Designing a minibinder against Caldivirga carbon monoxide dehydrogenase

How does a binder grip a surface with few polar side chains to pair with? This site on carbon monoxide dehydrogenase from Caldivirga consists mostly of prolines, glycines and aliphatic residues. It offers hydrocarbon surface and backbone groups, and a 92-residue helical minibinder must match their shape and chemistry.

The target sequence, possibly a single domain of the protein: MKLSGQKAWGGEVNLGNLWQLIEGNTLTLVKCVPDTSDIRQIGPQEFEFKIMVQMGPVRGTFNSRVKITSIDRDTGKVTMTLNSKGPGAVMDASITAIIGESGVTYDADVKLTGLLAAVGERIIRNYIDGKLNEFLNNLVKLAKTGQC

The starting binder: GPRLRRLLRRAHRIARQLRALLDSARAGNDSPAVRARLEDILSDLLDTLFNVHQQMENEAGTGGDPAEAARNAAAAQRMTELIMETRRHLDQ

This is the structural model for those sequences.
């Protein structure tokens, strides 16, 4: 299943500071992902965490791993993989983000297995859009206050 | 254990309701009202199966009967297939 979209920044963002976080202190950015807990770094650009999911009738804690696979500041391009496992459900995603002055554009190739496959693309897209918007708002808050 | 057996009994009841309504809808008794009912029953079964899977994982290390565990997993898989079949119908 393919997902794509574009989100404007929810306020003023210093892109230079954001790129410093992406390139050097990505743990701080991962801590801004909504509904996460037990975040730990397991490699240079690789993190494990738990995420609480509420997607229609599917809800519970997913054990997740994210790995940033490339960073190209000149083009604004960041690629990553996400692997999440919950009760009776697996999600694997390859994600490309383009980070610019007006916001972020993303494309994702998502494979759903088990109970997640029955949720439906519209519900999954709406959930991801809501969480992305919340994450971007947290990034703006981080840039302004030092905390998400 | 007793909790998993209760969850599975509930799941089987919901699955029987879903199968019956889906089969009727595919035979020509389909309508917006029937599709709404299919969504409701499908949602209930999804929620129940998520809890079944969580409980099966909770019990996996406790030394239960392996044949019963295999039967429970097979039942859960068959009900998941029914959910996927229902979703395909609703997406038409």
């Amino acid at each position: 299943m393919k997902l794509s979209g574009q989100k404007a920044w929810g306020g003023e963002v210093n892109l230079g500071n954001l790129w410093q976080l992406i390139e050097g202190n990505t743990l701080t950015l991962v801590k801004c992902v909504p509904d996460t807990s037990d975040i730990r770094q397991i490699g240079p650009q690789e993190f494990e965490f738990k995420i609480m999911v509420q997607m229609g009738p599917v809800r519970g804690t997913f054990n997740s791993r994210v790995k940033i696979t490339s960073i190209d500041r000149d083009t604004g391009k960041v690629t990553m993989t996400l692997n999440s496992k919950g009760p009776g459900a697996v999600m694997d995603a390859s994600i490309t983000a383009i980070i610019g002055e007006s916001g972020v554009t993303y494309d994702a190739d998502v494979k759903l297995t088990g109970l997640l496959a029955a949720v439906g693309e519209r519900i999954i897209r709406n959930y991801i859009d809501g969480k992305l918007n919340e994450f971007l708002n947290n990034l703006v808050k981080l840039a302004k206050t030092g905390q998400c | 254990g007793p909790r998993l057996r209760r969850l599975l009994r509930r799941a089987h009841r919901i699955a029987r309701q879903l199968r019956a309504l889906l089969d009727s809808a595919r035979a020509g008794n389909d309508s917006p009202a029937v599709r709404a009912r299919l969504e409701d029953i499908l949602s209930d079964l999804l929620d129940t199966l998520f809890n079944v899977h969580q409980q099966m994982e909770n019990e996996a290390g406790t030394g239960g009967d392996p044949a019963e565990a295999a039967r429970n997993a097979a039942a859960a898989q068959r009900m998941t297939e029914l959910i996927m079949e229902t979703r395909r119908h609703l997406d038409q």

Every structure and outcome here is computed by a structure prediction model, and none has been tested experimentally. Each design makes one replacement in the template, meaning the best binder so far, which at first is the starting one.

1. What happens when L46I moves a side-chain branch closer to the backbone of the binder's second helix? Result: Predicted binding is essentially unchanged. Leucine rests against target P57, L115 and A118. Isoleucine keeps P57 and A118 but gives up L115, and binder S43 also parts from P57. These losses carry no evident cost, and the template keeps L46.

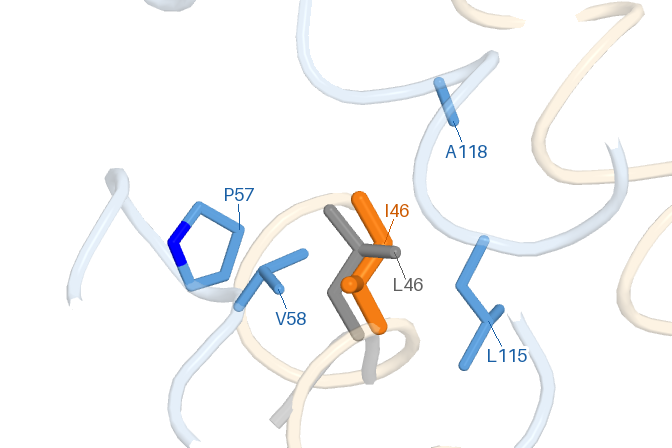
L46I beside target P57, V58, L115 and A118, with the old side chain in gray, the new one in orange and target residues in blue. Here and below, any dashes link polar atoms that lie close in one sampled model; a bond that most other predictions lack is treated as absent in the text.

2. What does F50I do by trading an aromatic ring on the same helix for a smaller, branched side chain? Result: The predicted effect is neutral. Isoleucine retains the ring's contacts with target V58 and L115 but misses P87. Binder T80 gains target G114, while binder S43 and M84 lose target P57 and A118, respectively. The ring appears dispensable, but with no advantage to the change, F50 stays.

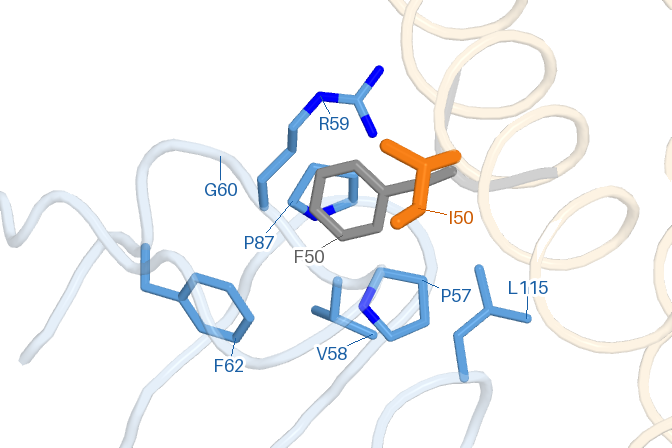
F50I among target residues including V58, F62, P87 and L115.

3. How does the second helix respond to a proline, introduced by D47P? Result: This is expected neither to help nor to hurt. Aspartate only grazes target P57, whereas proline settles against it. Meanwhile, binder S43 loses target P57 and binder L46 loses target L115. Those losses, or proline's tendency to strain a helix, may offset the new contact. The template is unchanged.

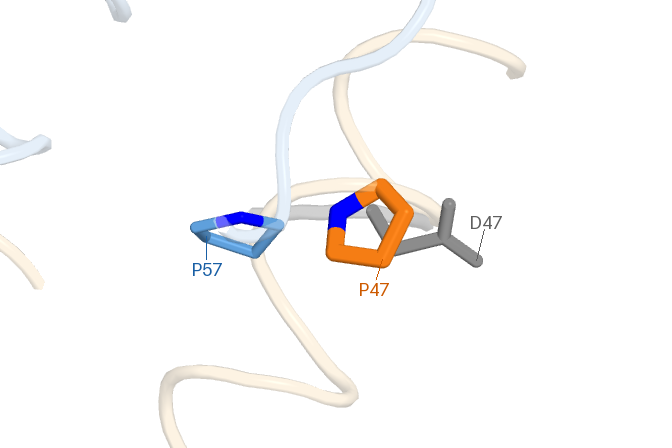
D47P next to target P57.

4. Suppose H53N puts a small amide in place of a ring farther along this helix: what follows? Result: Binding is predicted to stay about the same. Asparagine lies against target P87 and G88 just as histidine does, so either polar side chain seems able to cover this loop. The template retains H53.

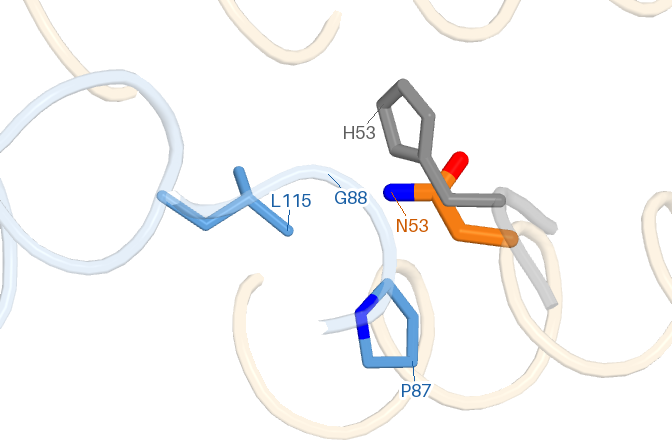
H53N with target P87, G88 and L115.

5. Does it matter if Q55E adds a negative charge to the second helix? Result: No appreciable change in binding is predicted. Neither glutamine nor glutamate makes a lasting contact with the target, which probably explains the indifference. The replacement is set aside.

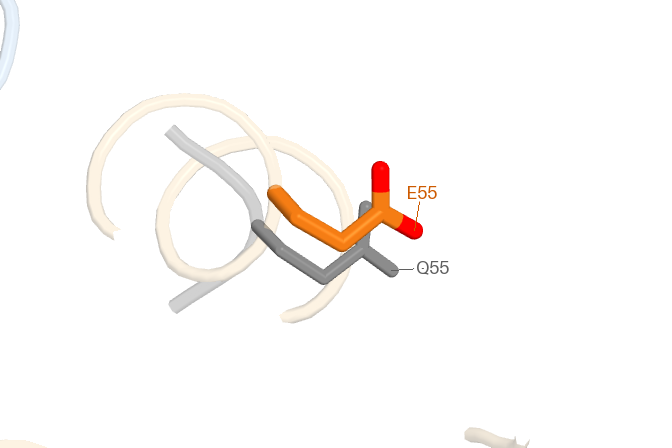
Q55E, with no target residue near enough to be drawn.

6. What comes of S43F, which exchanges a small polar side chain on the second helix for a large aromatic one? Result: The replacement is predicted to improve binding. Serine meets only target P57, while phenylalanine spans P57 and I123. The likely benefit is that the ring buries nonpolar surface on both a loop and a helix of the target. F43 enters the template.

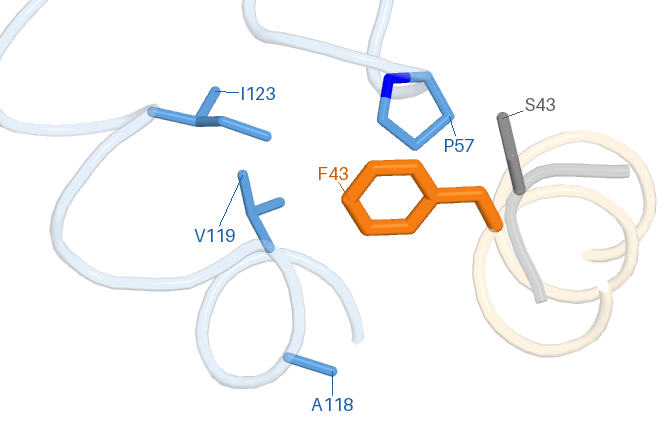
S43F near target P57, A118, V119 and I123.

7. On the binder's third helix, what is the effect of shortening a side chain and removing its charge with R87I? Result: It is predicted to weaken binding severely. Arginine lies against target A118 and hydrogen-bonds to the backbone of A118 and V119. Isoleucine's side chain cannot form such bonds, a plausible cause, although this design has no reliable bound arrangement to inspect. R87 stays.

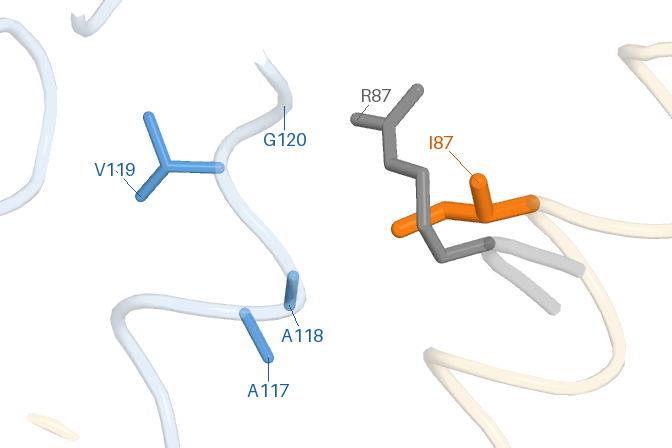
R87I alongside target A117, A118, V119 and G120.

8. What if D47F places another aromatic ring one helical turn from binder F43? Result: The predicted effect is strongly negative. The original aspartate just brushes target P57, and with phenylalanine the binder cannot be placed on the target with confidence. A bulky ring between binder F43 and F50 might crowd that face of the helix, but no contacts establish this. The template keeps D47.

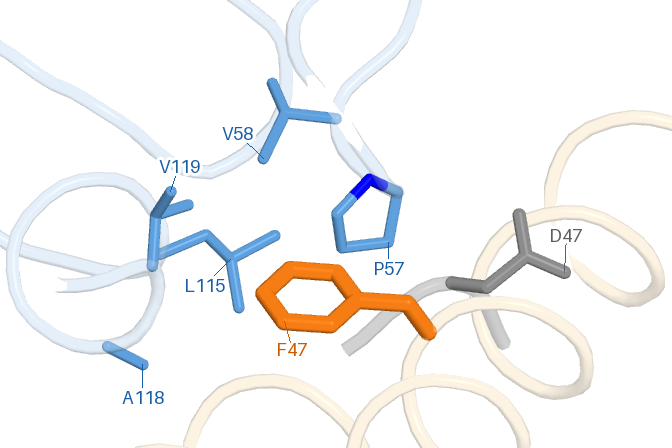
D47F with target P57, V58, L115, A118 and V119.

9. How does L49I, a swap between isomers on the second helix, play out? Result: It is expected to hurt binding badly. Leucine sits against target L115, while the isoleucine design yields no trustworthy complex. Since size and hydrophobicity hardly differ, the cause may be shape: branching next to the backbone could spoil the fit or unsettle the helix. L49 is retained.

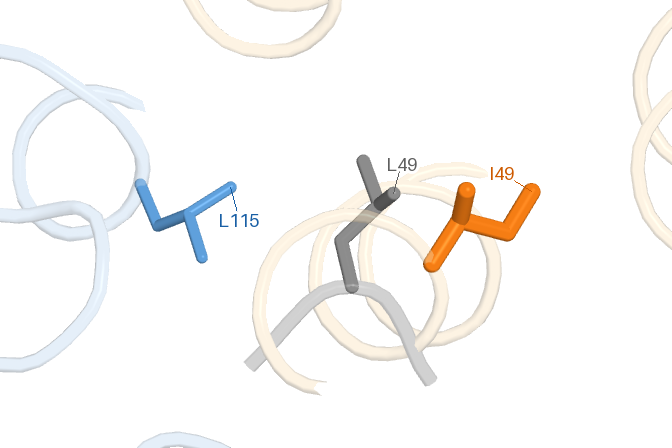
L49I laid onto the template's pose, beside target L115.

10. What happens when H53L makes this second-helix position nonpolar? Result: Predicted binding remains level. In this template histidine touches target P87, G88 and L115, and leucine keeps only P87. Target L115 also loses binder F50 but picks up binder I83 and M84, the latter letting go of target A117. The gains may balance the losses, and H53 remains.

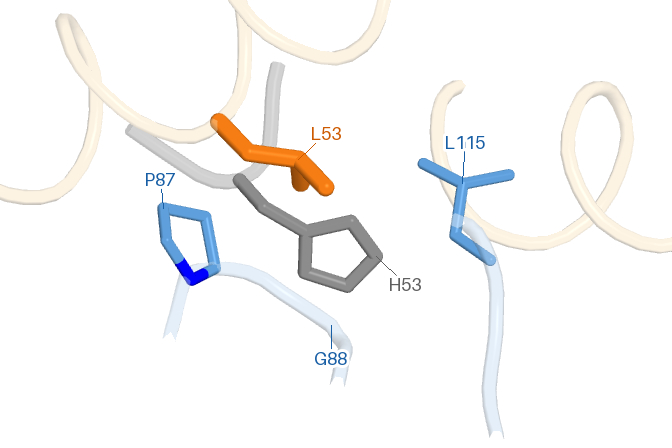
H53L near target P87, G88 and L115.

11. What does reversing a charge on the second helix with D47R do? Result: It is predicted to strengthen binding. Arginine, like aspartate, only skims target P57, and the new contact arises elsewhere, between binder F50 and target F62. The local contacts do not explain the gain, though altered charge or arginine's greater liking for helices could contribute. R47 joins F43 in the template.

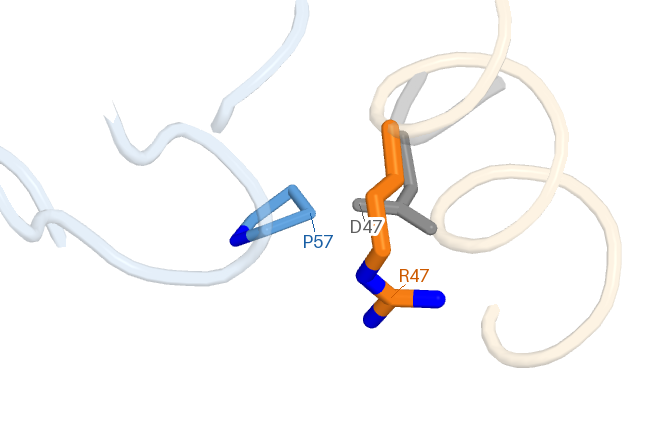
D47R beside target P57.

12. How does the binder fare with R87Y, which puts a hydroxyl-bearing ring on the third helix? Result: This is predicted to impair binding greatly. Tyrosine contacts target A118, V119 and G120 and keeps a hydrogen bond to the V119 backbone, but the bond to A118 disappears. Binder L46 trades target A118 for V58, binder I83 gains target A118, and binder M84 loses target A117. Together with R87I, this suggests that nonpolar contact cannot substitute for arginine's charged hydrogen-bond donors. The template keeps R87.

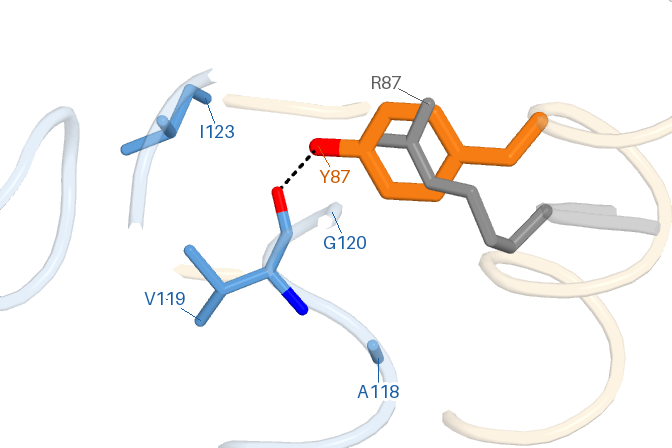
R87Y with target A118, V119, G120 and I123.

13. What follows when F43V leaves this second-helix position hydrophobic but makes it smaller? Result: The predicted effect is negative. Valine still meets target P57 but falls short of I123. Binder F50 also loses target F62, although binder H53 and I83 gain target L115 and A118, respectively. Serine and valine both miss I123 and both trail phenylalanine, so reach seems to matter. F43 stays.

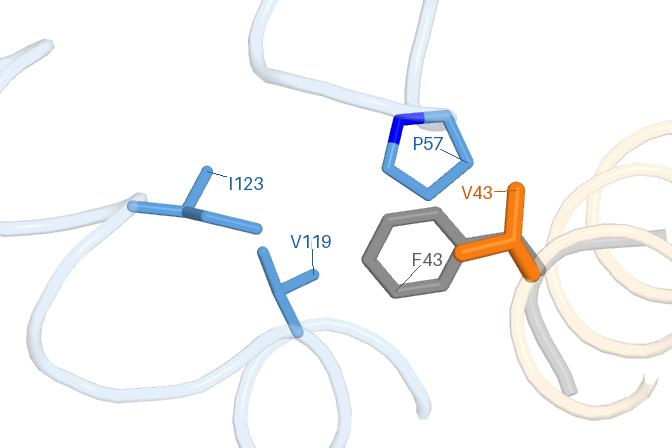
F43V near target P57, V119 and I123.

14. And what does the same exchange do two turns along the helix, as F50V? Result: It is expected to help binding. Phenylalanine contacts target V58, F62, P87, A89 and L115, whereas valine keeps just V58 and P87. Lost contacts alone cannot explain an improvement. Perhaps a compact residue lets the helix seat more comfortably, though isoleucine, somewhat larger and on another template, shows no such benefit. V50 is carried forward.

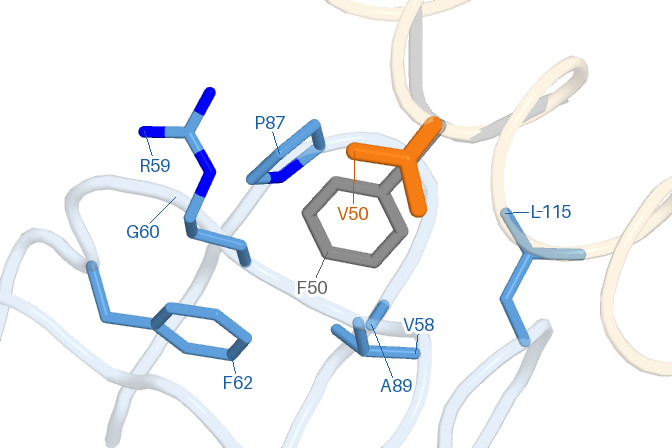
F50V among target residues including V58, F62, P87, A89 and L115.

15. What does L46I do now that its helix carries F43, R47 and V50? Result: The predicted effect is positive. As before, isoleucine holds target P57 and A118 and releases L115. This time binder F43 gains target V119, while binder T80 loses target L115. The benefit may come through the neighboring ring, which is absent in design 1, so a replacement's worth can depend on its surroundings. The template takes I46.

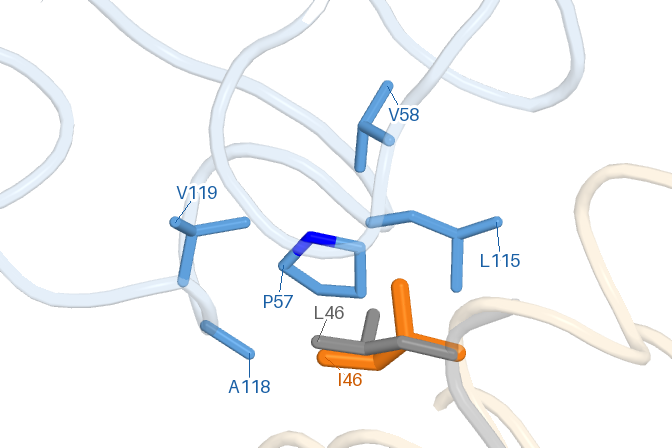
L46I with target P57, V58, L115, A118 and V119.

16. What changes when M84Q puts a polar amide on the third helix? Result: Little difference in binding is expected. Methionine leans on target G114 and A117, while glutamine instead hydrogen-bonds to the G114 backbone. Binder T80 gains target G114 and L115, and binder I83 gains target A118. This looks like an even trade, and M84 stays.

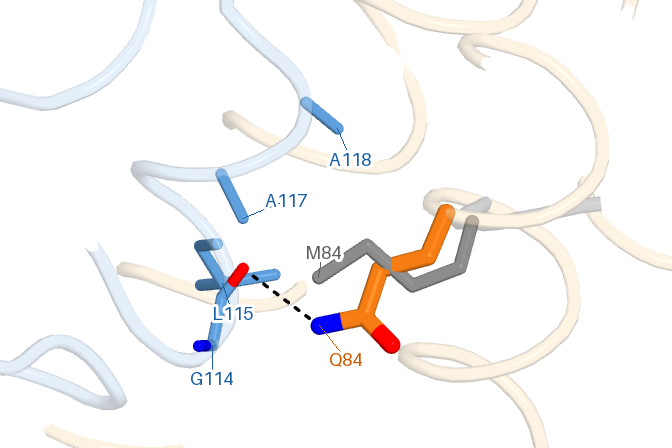
M84Q beside target G114, L115, A117 and A118.

17. Does lengthening an amide side chain on the second helix with N51Q make a difference? Result: The predicted effect is negligible. Neither residue engages the target consistently, so the extra carbon presumably has nothing to act on. The template retains N51.

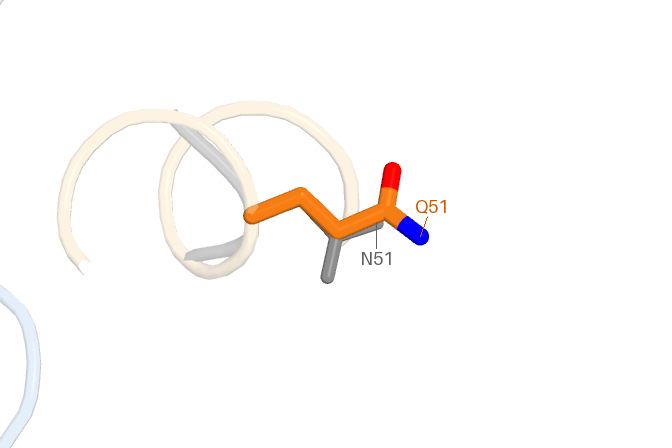
N51Q, with no target residue close enough to be shown.

18. How does H53L behave on a second helix that now includes I46, R47 and V50? Result: It is predicted to weaken binding. Histidine rests on target P87 and G88, whereas leucine makes only glancing contact with these and with target L115. Binder I83 gains L115, apparently without making up the loss. In design 10 leucine still holds P87, which may be why it is tolerated there. H53 is kept.

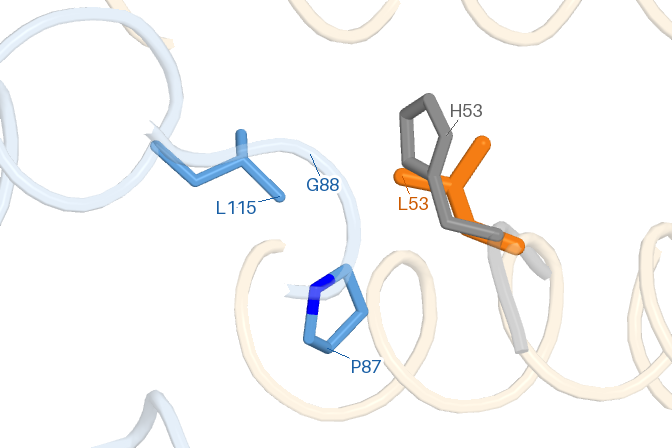
H53L alongside target P87, G88 and L115.

The best binder overall is design 15, which carries S43F, L46I, D47R and F50V. It is predicted to bind far better than the starting binder, and its interface is modelled with confidence.

Its sequence: GPRLRRLLRRAHRIARQLRALLDSARAGNDSPAVRARLEDILFDLIRTLVNVHQQMENEAGTGGDPAEAARNAAAAQRMTELIMETRRHLDQ

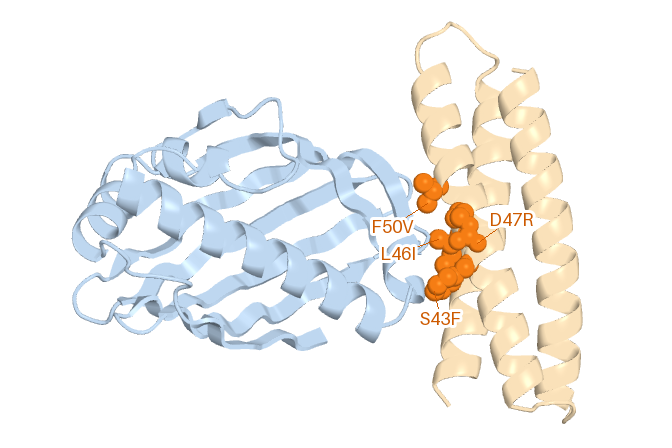
The whole final complex, with the target in pale blue, the binder in pale orange and the side chains that differ from the start as orange spheres.

So what does this target want from a binder? The predictions favor a largely hydrophobic face on the second helix, with each side chain sized to its position. Binder position 43 does best with a large ring that reaches target P57, V119 and I123. In its company, isoleucine at 46 fits target P57 and A118, leucine at 49 meets target L115, and a compact valine at 50 covers target V58 and P87. Flanking these, arginine is favored at 47, where it lies against target P57 in the final complex, and histidine at 53 covers the target's P87 and G88.

On the third helix, the predictions favor arginine at 87, donating hydrogen bonds to the backbone of target A118 and V119. Binder position 84 accepts methionine or glutamine next to target G114, and conservative replacements at 51 and 55, which lack lasting target contacts, matter little.

The predictions argue most strongly against isoleucine or tyrosine at binder position 87, phenylalanine at 47 and isoleucine at 49. They also disfavor valine at 43 and, in the final setting, leucine at 53. Touching more of the target does not reliably improve predicted binding, so each side chain is best judged together with its neighbors.